A methionine, an oily side chain with polar neighbors, sits in the largely helical site studied here. The target is a DUF86 domain-containing protein from Bdellovibrionales, possibly just one domain of it, and the binder is a 65-residue minibinder. All structures and outcomes below come from a structural model, so they are plausible predictions that no experiment has checked.

Target sequence: MTPQLLNQKIESLRNCIQRIEGKLPFAAGQLETDFDLQDIISVNLERAVQICVDIAGKVLAGSSGPSPATMCESFALLAQEGVIPQSIALGMRKSVGLCNMLVHEYSKINWKIVHDVCHLHLGVFRDFAAAVISKTGK

Starting binder: MIELFRKFTIDELHHAIFDADEKTLAIILQVLAEKTKDNPKEFRRSVAHFGGDEEEFWEFIEKNQ

This is the structural model for those sequences.
């Protein structure tokens, strides 16, 4: 993956995170009833996760290791190769889990979890990007 | 430690996933498997919150015992 392509994906990731951060702070009860806010948060979390999976896949394609079968395996393989710490791989796994619920189980989403991710756990995306930059470049 | 999580509801356990380290997460997943053993749909929701598939779910528990 070229440095230019990596930078484009990281800028897209930053934009998703900034879109969410621009809505902070909000109460969990507000998120449960404000369907426009739900849509903004959901779309940008899904996009952020998808960008990270795409980055992981492109980094792994540049290696001679196995191809990931799942999104979570992408992050596990990056951690095995020393590109990201295990703690970041674990945080990314949890983010994939939330994304799966947003996509496949929308009517059963616990918006308190989404609220806490937005307020407390968005740093995992920045930590992922920083780790990939460190491994692949200057 | 596991006895404390057995007092949590399934929703409380799902919420606790995000703050758990690897060892604590393995305990949470074990309790989720216990609470959902007779409800396949709820078990699959717990696996989804974990962020993998069933094989990864059980492997994570085993690896972090």
């Amino acid at each position: 993956m070229t440095p230019q392509l990596l930078n484009q994906k990281i800028e897209s990731l930053r934009n998703c995170i900034q879109r969410i951060e621009g809505k902070l702070p909000f109460a969990a009860g507000q998120l449960e009833t404000d369907f426009d806010l739900q849509d903004i948060i959901s779309v940008n979390l899904e996009r952020a996760v998808q960008i990270c999976v795409d980055i992981a896949g492109k980094v792994l394609a540049g290696s001679s290791g196995p191809s990931p079968a799942t999104m979570c395996e992408s992050f596990a393989l990056l951690a095995q190769e020393g590109v990201i710490p295990q703690s970041i791989a674990l945080g990314m796994r949890k983010s994939v889990g939330l994304c799966n619920m947003l996509v496949h189980e929308y009517s059963k989403i616990n918006w308190k979890i989404v609220h806490d991710v937005c307020h407390l756990h968005l740093g995992v995306f920045r930590d992922f990007a920083a780790a990939v930059i460190s491994k692949t470049g200057k | 430690m596991i006895e404390l999580f057995r007092k949590f509801t399934i929703d409380e356990l799902h919420h606790a996933i995000f703050d758990a380290d690897e060892k604590t997460l393995a305990i949470i997943l074990q309790v989720l498997a216990e609470k959902t053993k007779d409800n396949p749909k709820e078990f699959r929701r717990s696996v989804a919150h974990f962020g993998g598939d069933e094989e990864e779910f059980w492997e994570f528990i085993e690896k972090n015992q």

That methionine is M101. Every residue discussed with a number of 70 or higher belongs to the target, and all lower numbers belong to the binder. Each round is built on and compared with the current lead, the best design so far.

## Round 1

Q: What does A48L do in the binder's fourth helix?

A: Computed binding goes up sharply. Alanine only grazes target G97 and M101, whereas leucine rests against N100 and M101, probably burying more nonpolar surface. Binder R45 also trades a hydrogen bond to the K108 backbone for contact with E105. A48L is carried forward.

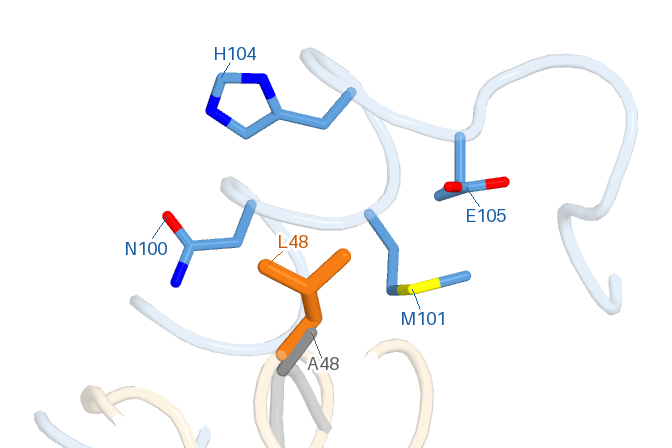
A48L near target N100, M101 and H104, with the old side chain gray, the new one orange and target residues blue. Dashes in these pictures mark polar contacts in a single prediction; the description keeps to bonds found in a majority of the models.

## Round 2

Q: How does D19Y fare in the second helix?

A: The calculation strongly disfavors it. Aspartate hydrogen-bonds to target H121, but tyrosine bonds to D116 instead. Binder H15 switches from D116 to N110, and I17 loses its hold on K94, suggesting that the bulky ring disturbs this helix's fit. The lead is unchanged.

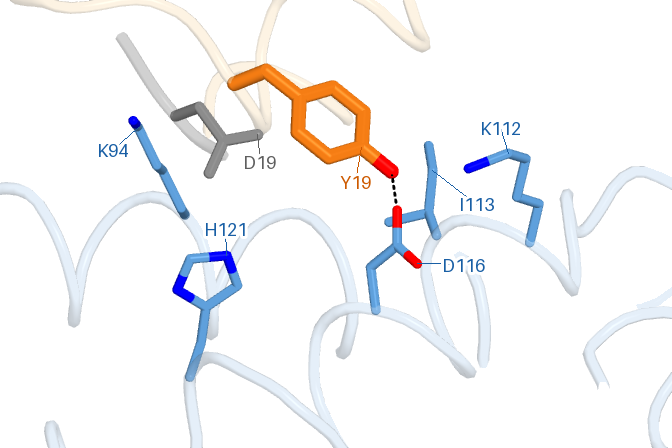
D19Y with target D116 and H121.

## Round 3

Q: What about F60L in the fifth helix?

A: Computed binding goes down steeply, and the mutation is dropped. Phenylalanine lies against target L90, a natural hydrophobic pairing. With leucine the model cannot place the binder reliably, so the cause is uncertain.

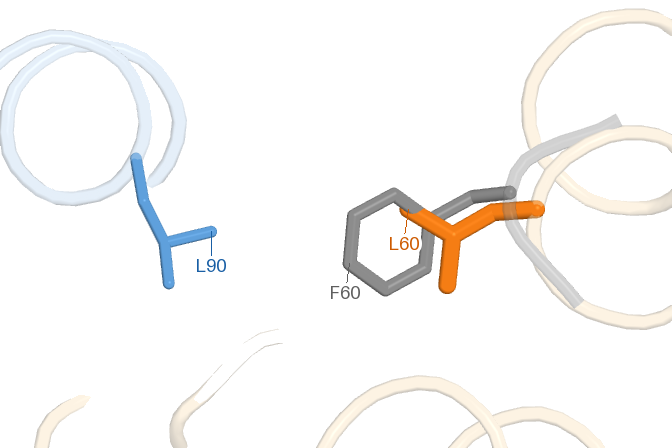
F60L beside target L90.

## Round 4

Q: What happens when D19Y is paired with T24E?

A: The pair is heavily disfavored by the calculation and is set aside. Tyrosine again gives up H121 for D116, with the same losses at binder H15 and I17. Position 24, in the third helix, makes no lasting contact either way.

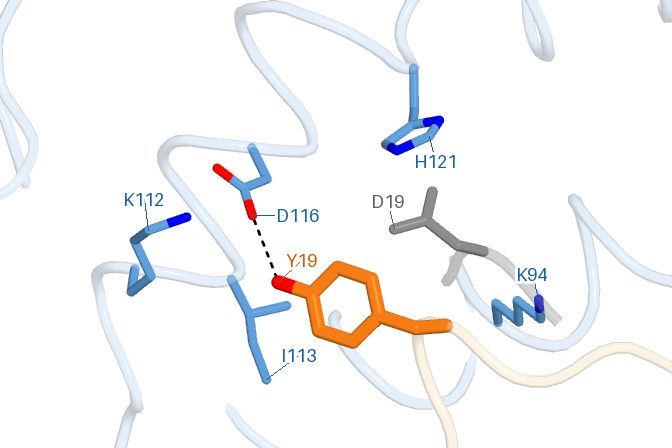
D19Y among target I113, D116 and H121.

## Round 5

Q: How do R45I and D53E perform together?

A: Computed binding holds about level, so the lead stays. Arginine forms a salt bridge with target E105 but lies near the positive K108. Isoleucine sheds both the attraction and the repulsion while touching M101, E105 and K108, perhaps an even trade. Loop position 53 only brushes T70 in either form.

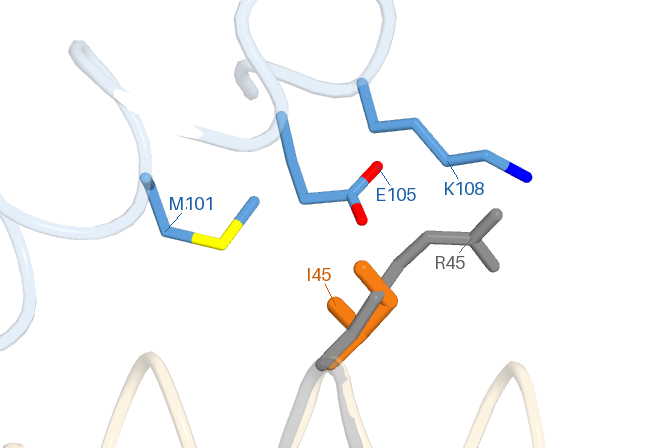
R45I with target M101, E105 and K108.

## Round 6

Q: What follows from F18E in the second helix?

A: Computed binding goes far down, and F18 is kept. Its ring nestles among target K94, L98, I113, V117 and H121. The variant has no trustworthy pose, but burying a charge in this mostly hydrophobic patch is likely to be costly.

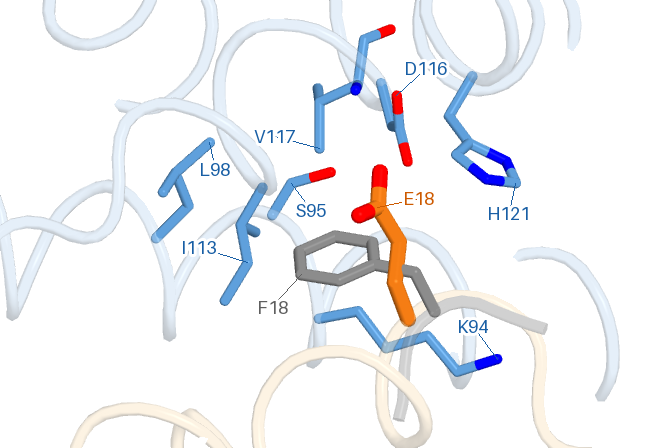
F18E laid onto the earlier design's pose, near target L98, I113 and V117.

## Round 7

Q: What does E56L with F60L give?

A: The calculation sees little difference, and neither is adopted. L56 replaces a salt bridge to target R93 with packing against C72, E73, A76 and R93, while L60 scarcely reaches L90. The new packing may offset the cost that F60L carries alone.

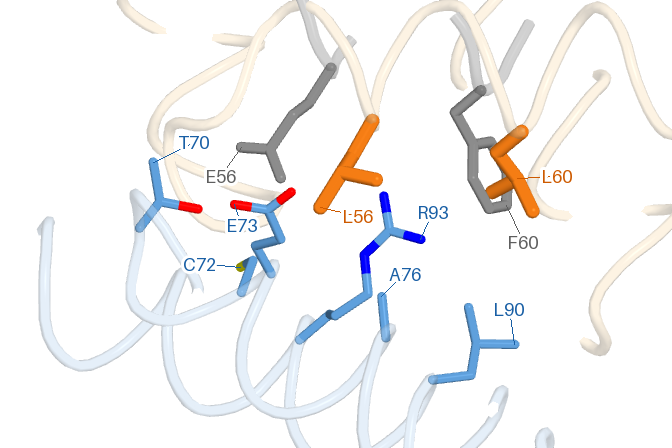
E56L and F60L with target C72, A76, L90 and R93.

## Round 8

Q: And F18L with E56N?

A: Computed binding is essentially unchanged, as is the lead. L18 keeps target I113, V117 and a backbone hydrogen bond to K94, but covers less of the patch. N56 loses the R93 salt bridge, and binder F60 leaves L90. The contacts do not explain why these losses cost so little.

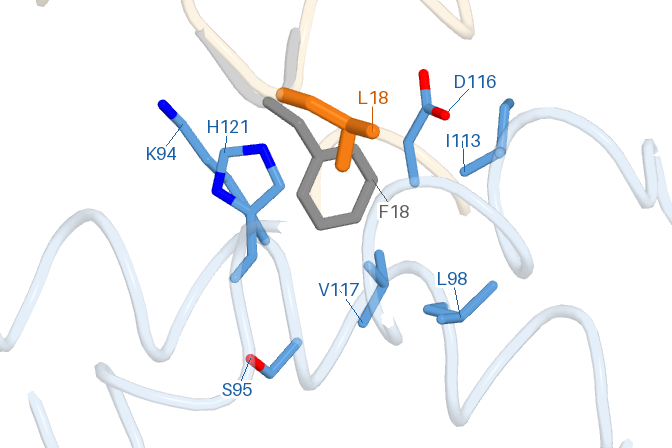
F18L near target K94, I113 and V117.

## Round 9

Q: What is the effect of R45D?

A: It is strongly disfavored by the calculation, so R45 remains. Aspartate gains a salt bridge with target K108 but brings its negative charge close to E105. That repulsion, together with the lost packing of arginine's long chain, probably outweighs the gain.

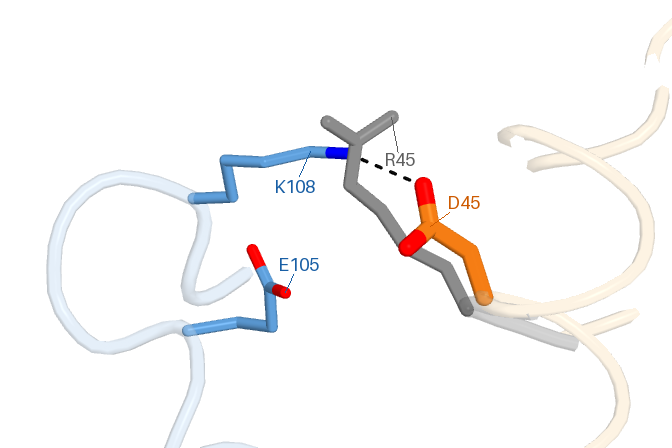
R45D with target E105 and K108.

## Round 10

Q: How does the combination of D19F and E56Y fare?

A: Computed binding goes down a long way, and both are discarded. The rings replace the acids that engage target H121 and R93. No dependable pose emerges, and the blame cannot be divided.

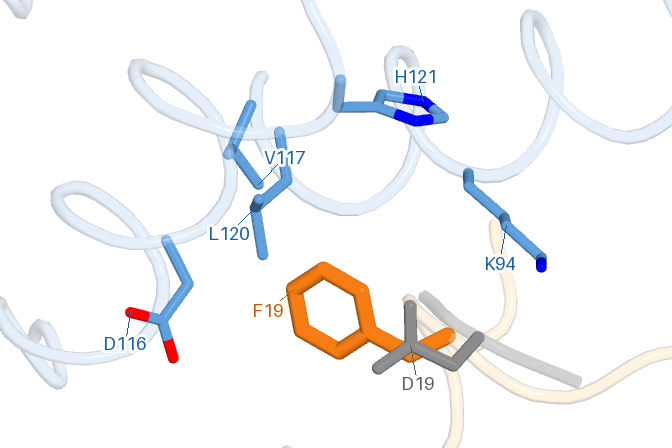
D19F near target D116, V117 and H121.

## Round 11

Q: What comes of L25A with F50M?

A: The calculation disfavors them by a wide margin, leaving the lead in place. A25, in the third helix, loses leucine's faint touch on target L90. M50, in the fourth, still lies against R93, but binder contacts with K94, H121 and E105 fall away. Either substitution might loosen the binder's own packing.

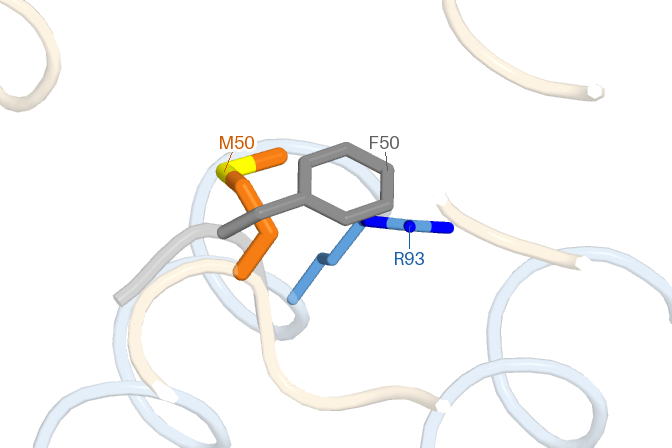
F50M beside target R93.

## Round 12

Q: What if H14Y accompanies the reversion L48A?

A: Computed binding stays about the same, and the lead keeps L48. Position 14, in the second helix, only skims target I113 either way. A48 trades packing against N100 and M101 for a backbone hydrogen bond to N100. Given round 1, Y14 may be compensating, though its contacts do not show how.

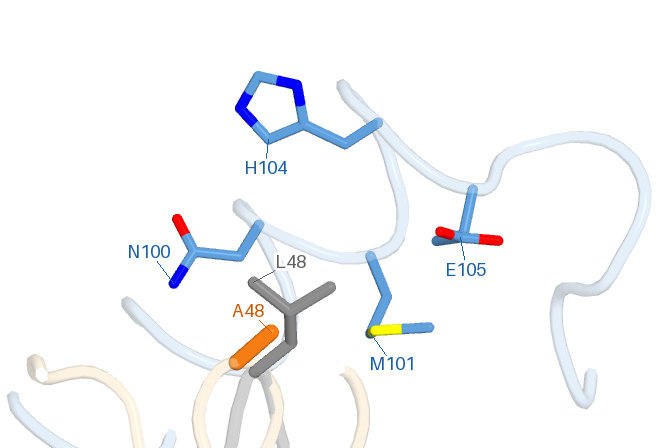
L48A with target N100 and M101.

## Round 13

Q: How does H14Y fare alongside H49Y?

A: The calculation strongly favors the pair, and both join the lead. In the fourth helix, H49 touches target M101, while the larger Y49 spans M101 and I113, plausibly covering more hydrophobic surface. Binder R45 gains M101 too, although some packing against K94, H121 and L90 is lost. Y14 stays marginal, but neither mutation is tested alone, so the credit is shared.

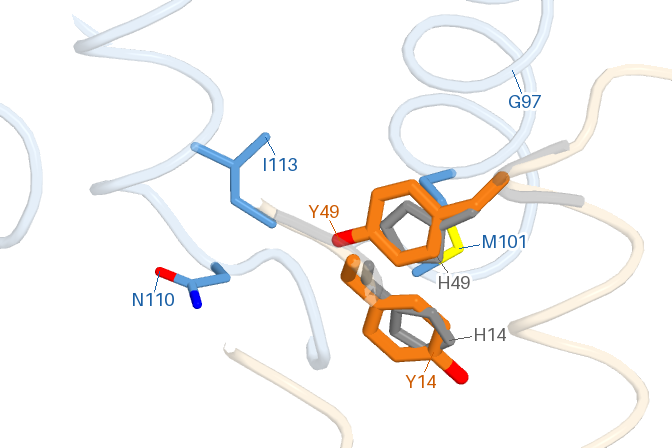
H49Y and H14Y with target M101 and I113.

## Round 14

Q: What do R45E and F50L do?

A: Computed binding goes down markedly, so neither is kept. Like aspartate before it, E45 pairs with target K108 but sits near E105 and loses arginine's packing. L50 still meets R93. The acid is a likely culprit, though this round does not isolate it.

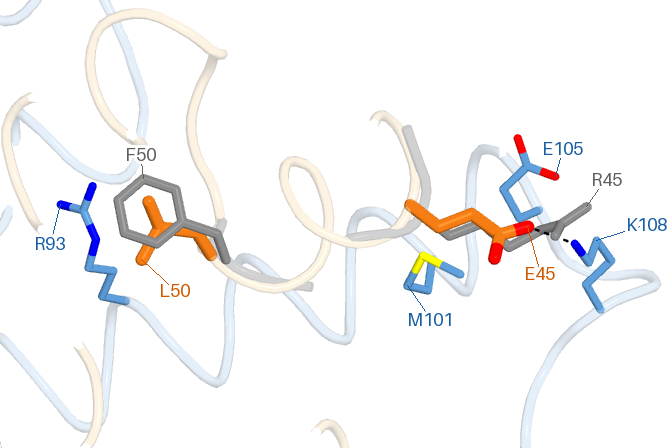
R45E and F50L with target R93, E105 and K108.

## Round 15

Q: What about F50Q with G51W?

A: They are heavily disfavored by the calculation and go no further. F50 leans on target R93, and the loop glycine lies just off C72, R93, V96, G97 and N100. Tryptophan may not fit there, but without a reliable pose that remains a guess.

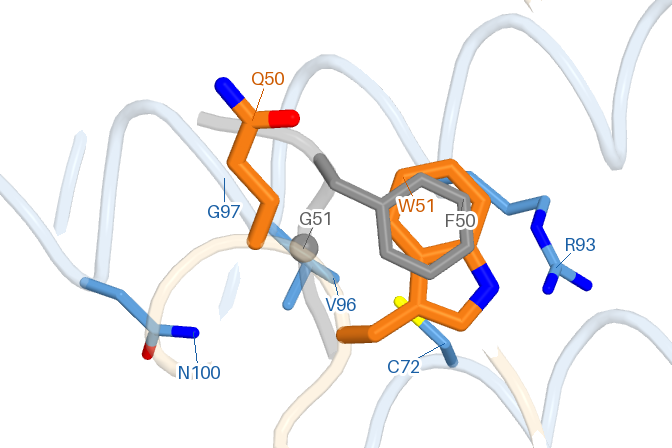
G51W and F50Q near target R93, V96, G97 and N100.

## Round 16

Q: How does R45Y compare?

A: Computed binding goes down, and arginine stays. Tyrosine touches the same target residues, M101, E105 and K108, without the salt bridge. Isoleucine also lacks that bridge yet holds level alongside D53E on an earlier lead, so shape may matter as well as charge.

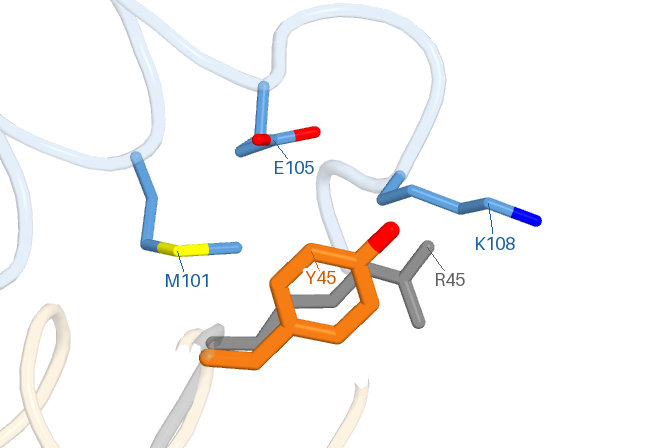
R45Y with target M101, E105 and K108.

## Round 17

Q: What results from L25M with D53E?

A: This pair is favored by the calculation and enters the lead. Leucine hardly reaches target L90, whereas the longer, flexible methionine lies along R93 and K94, whose side chains have nonpolar stems. Position 53 makes no lasting contact in either form. That points toward M25, without separating the two mutations.

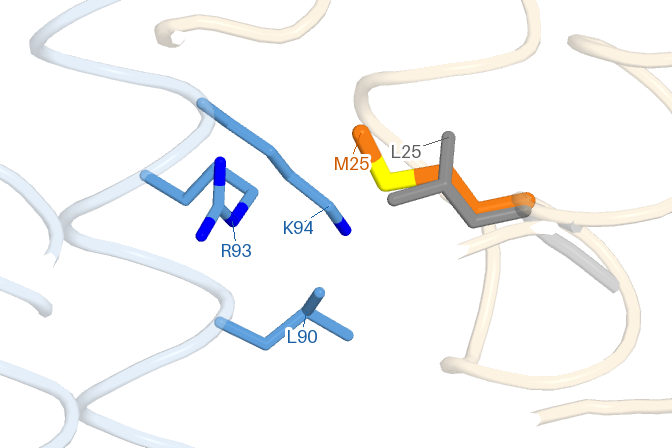
L25M with target L90, R93 and K94.

## Round 18

Q: How do F18L and F50L fare together?

A: Computed binding goes down, and both phenylalanines are retained. L18 keeps target I113 and V117 and packs against H121, but loses its packing with K94 and L98. L50 stays against R93. Smaller side chains may fill the interface less well, though F18L is tolerated alongside E56N in round 8.

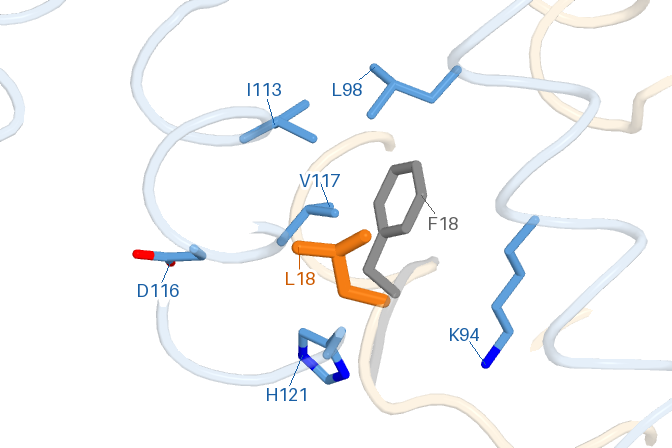
F18L among target K94, L98, I113 and V117.

## Round 19

Q: What does L48V do?

A: The calculation disfavors it, so L48 stays. Valine still touches target N100 and M101 but loses H104 and the backbone hydrogen bond to N100, while binder R45 slips off E105. Leucine's extra reach seems useful here.

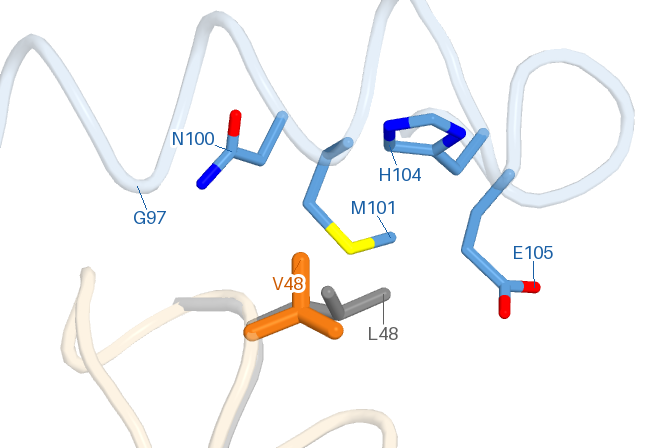
L48V with target N100, M101 and H104.

## What the target wants

The best design overall comes from round 17. It carries H14Y, L25M, A48L, H49Y and D53E, with a confidently modelled interface and computed binding far above the start.

Final binder: MIELFRKFTIDELYHAIFDADEKTMAIILQVLAEKTKDNPKEFRRSVLYFGGEEEEFWEFIEKNQ

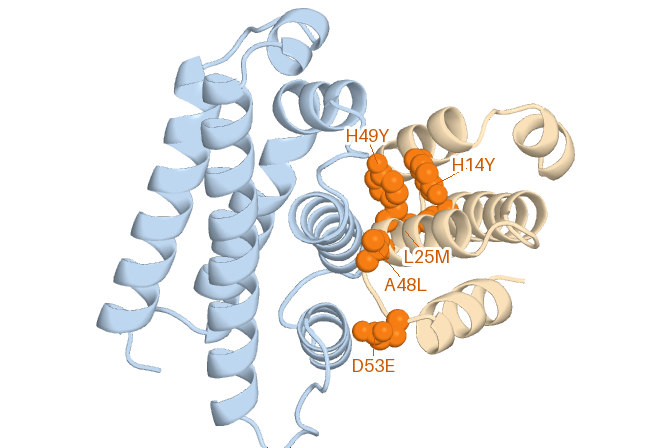
The final complex, with the target pale blue, the binder pale orange and side chains that differ from the start as orange spheres.

The predictions favor hydrophobic cover around target M101. Binder L48 reaches across N100, M101 and H104, and Y49, introduced with Y14, links M101 to I113. Position 18 suits a large nonpolar side chain, preferably phenylalanine, against L98, I113 and V117. M25, introduced with E53, lies along R93 and K94, while F50 rests against R93 and F60 against L90.

Polar contacts surround this core. Binder H15 bonds to target D116, D19 to H121, and the backbone at I17 and A20 to K94. R45 pairs with E105 and E56 with R93, although both salt bridges can be lost at little predicted cost in some combinations.

The calculation argues against acids at 18 or 45, aromatic rings at 19, tyrosine at 45, valine at 48 and leucine at 60 on its own. Every variant that replaces F50 is also disfavored, including the one with tryptophan at 51, but each carries a second mutation, so those warnings are less certain.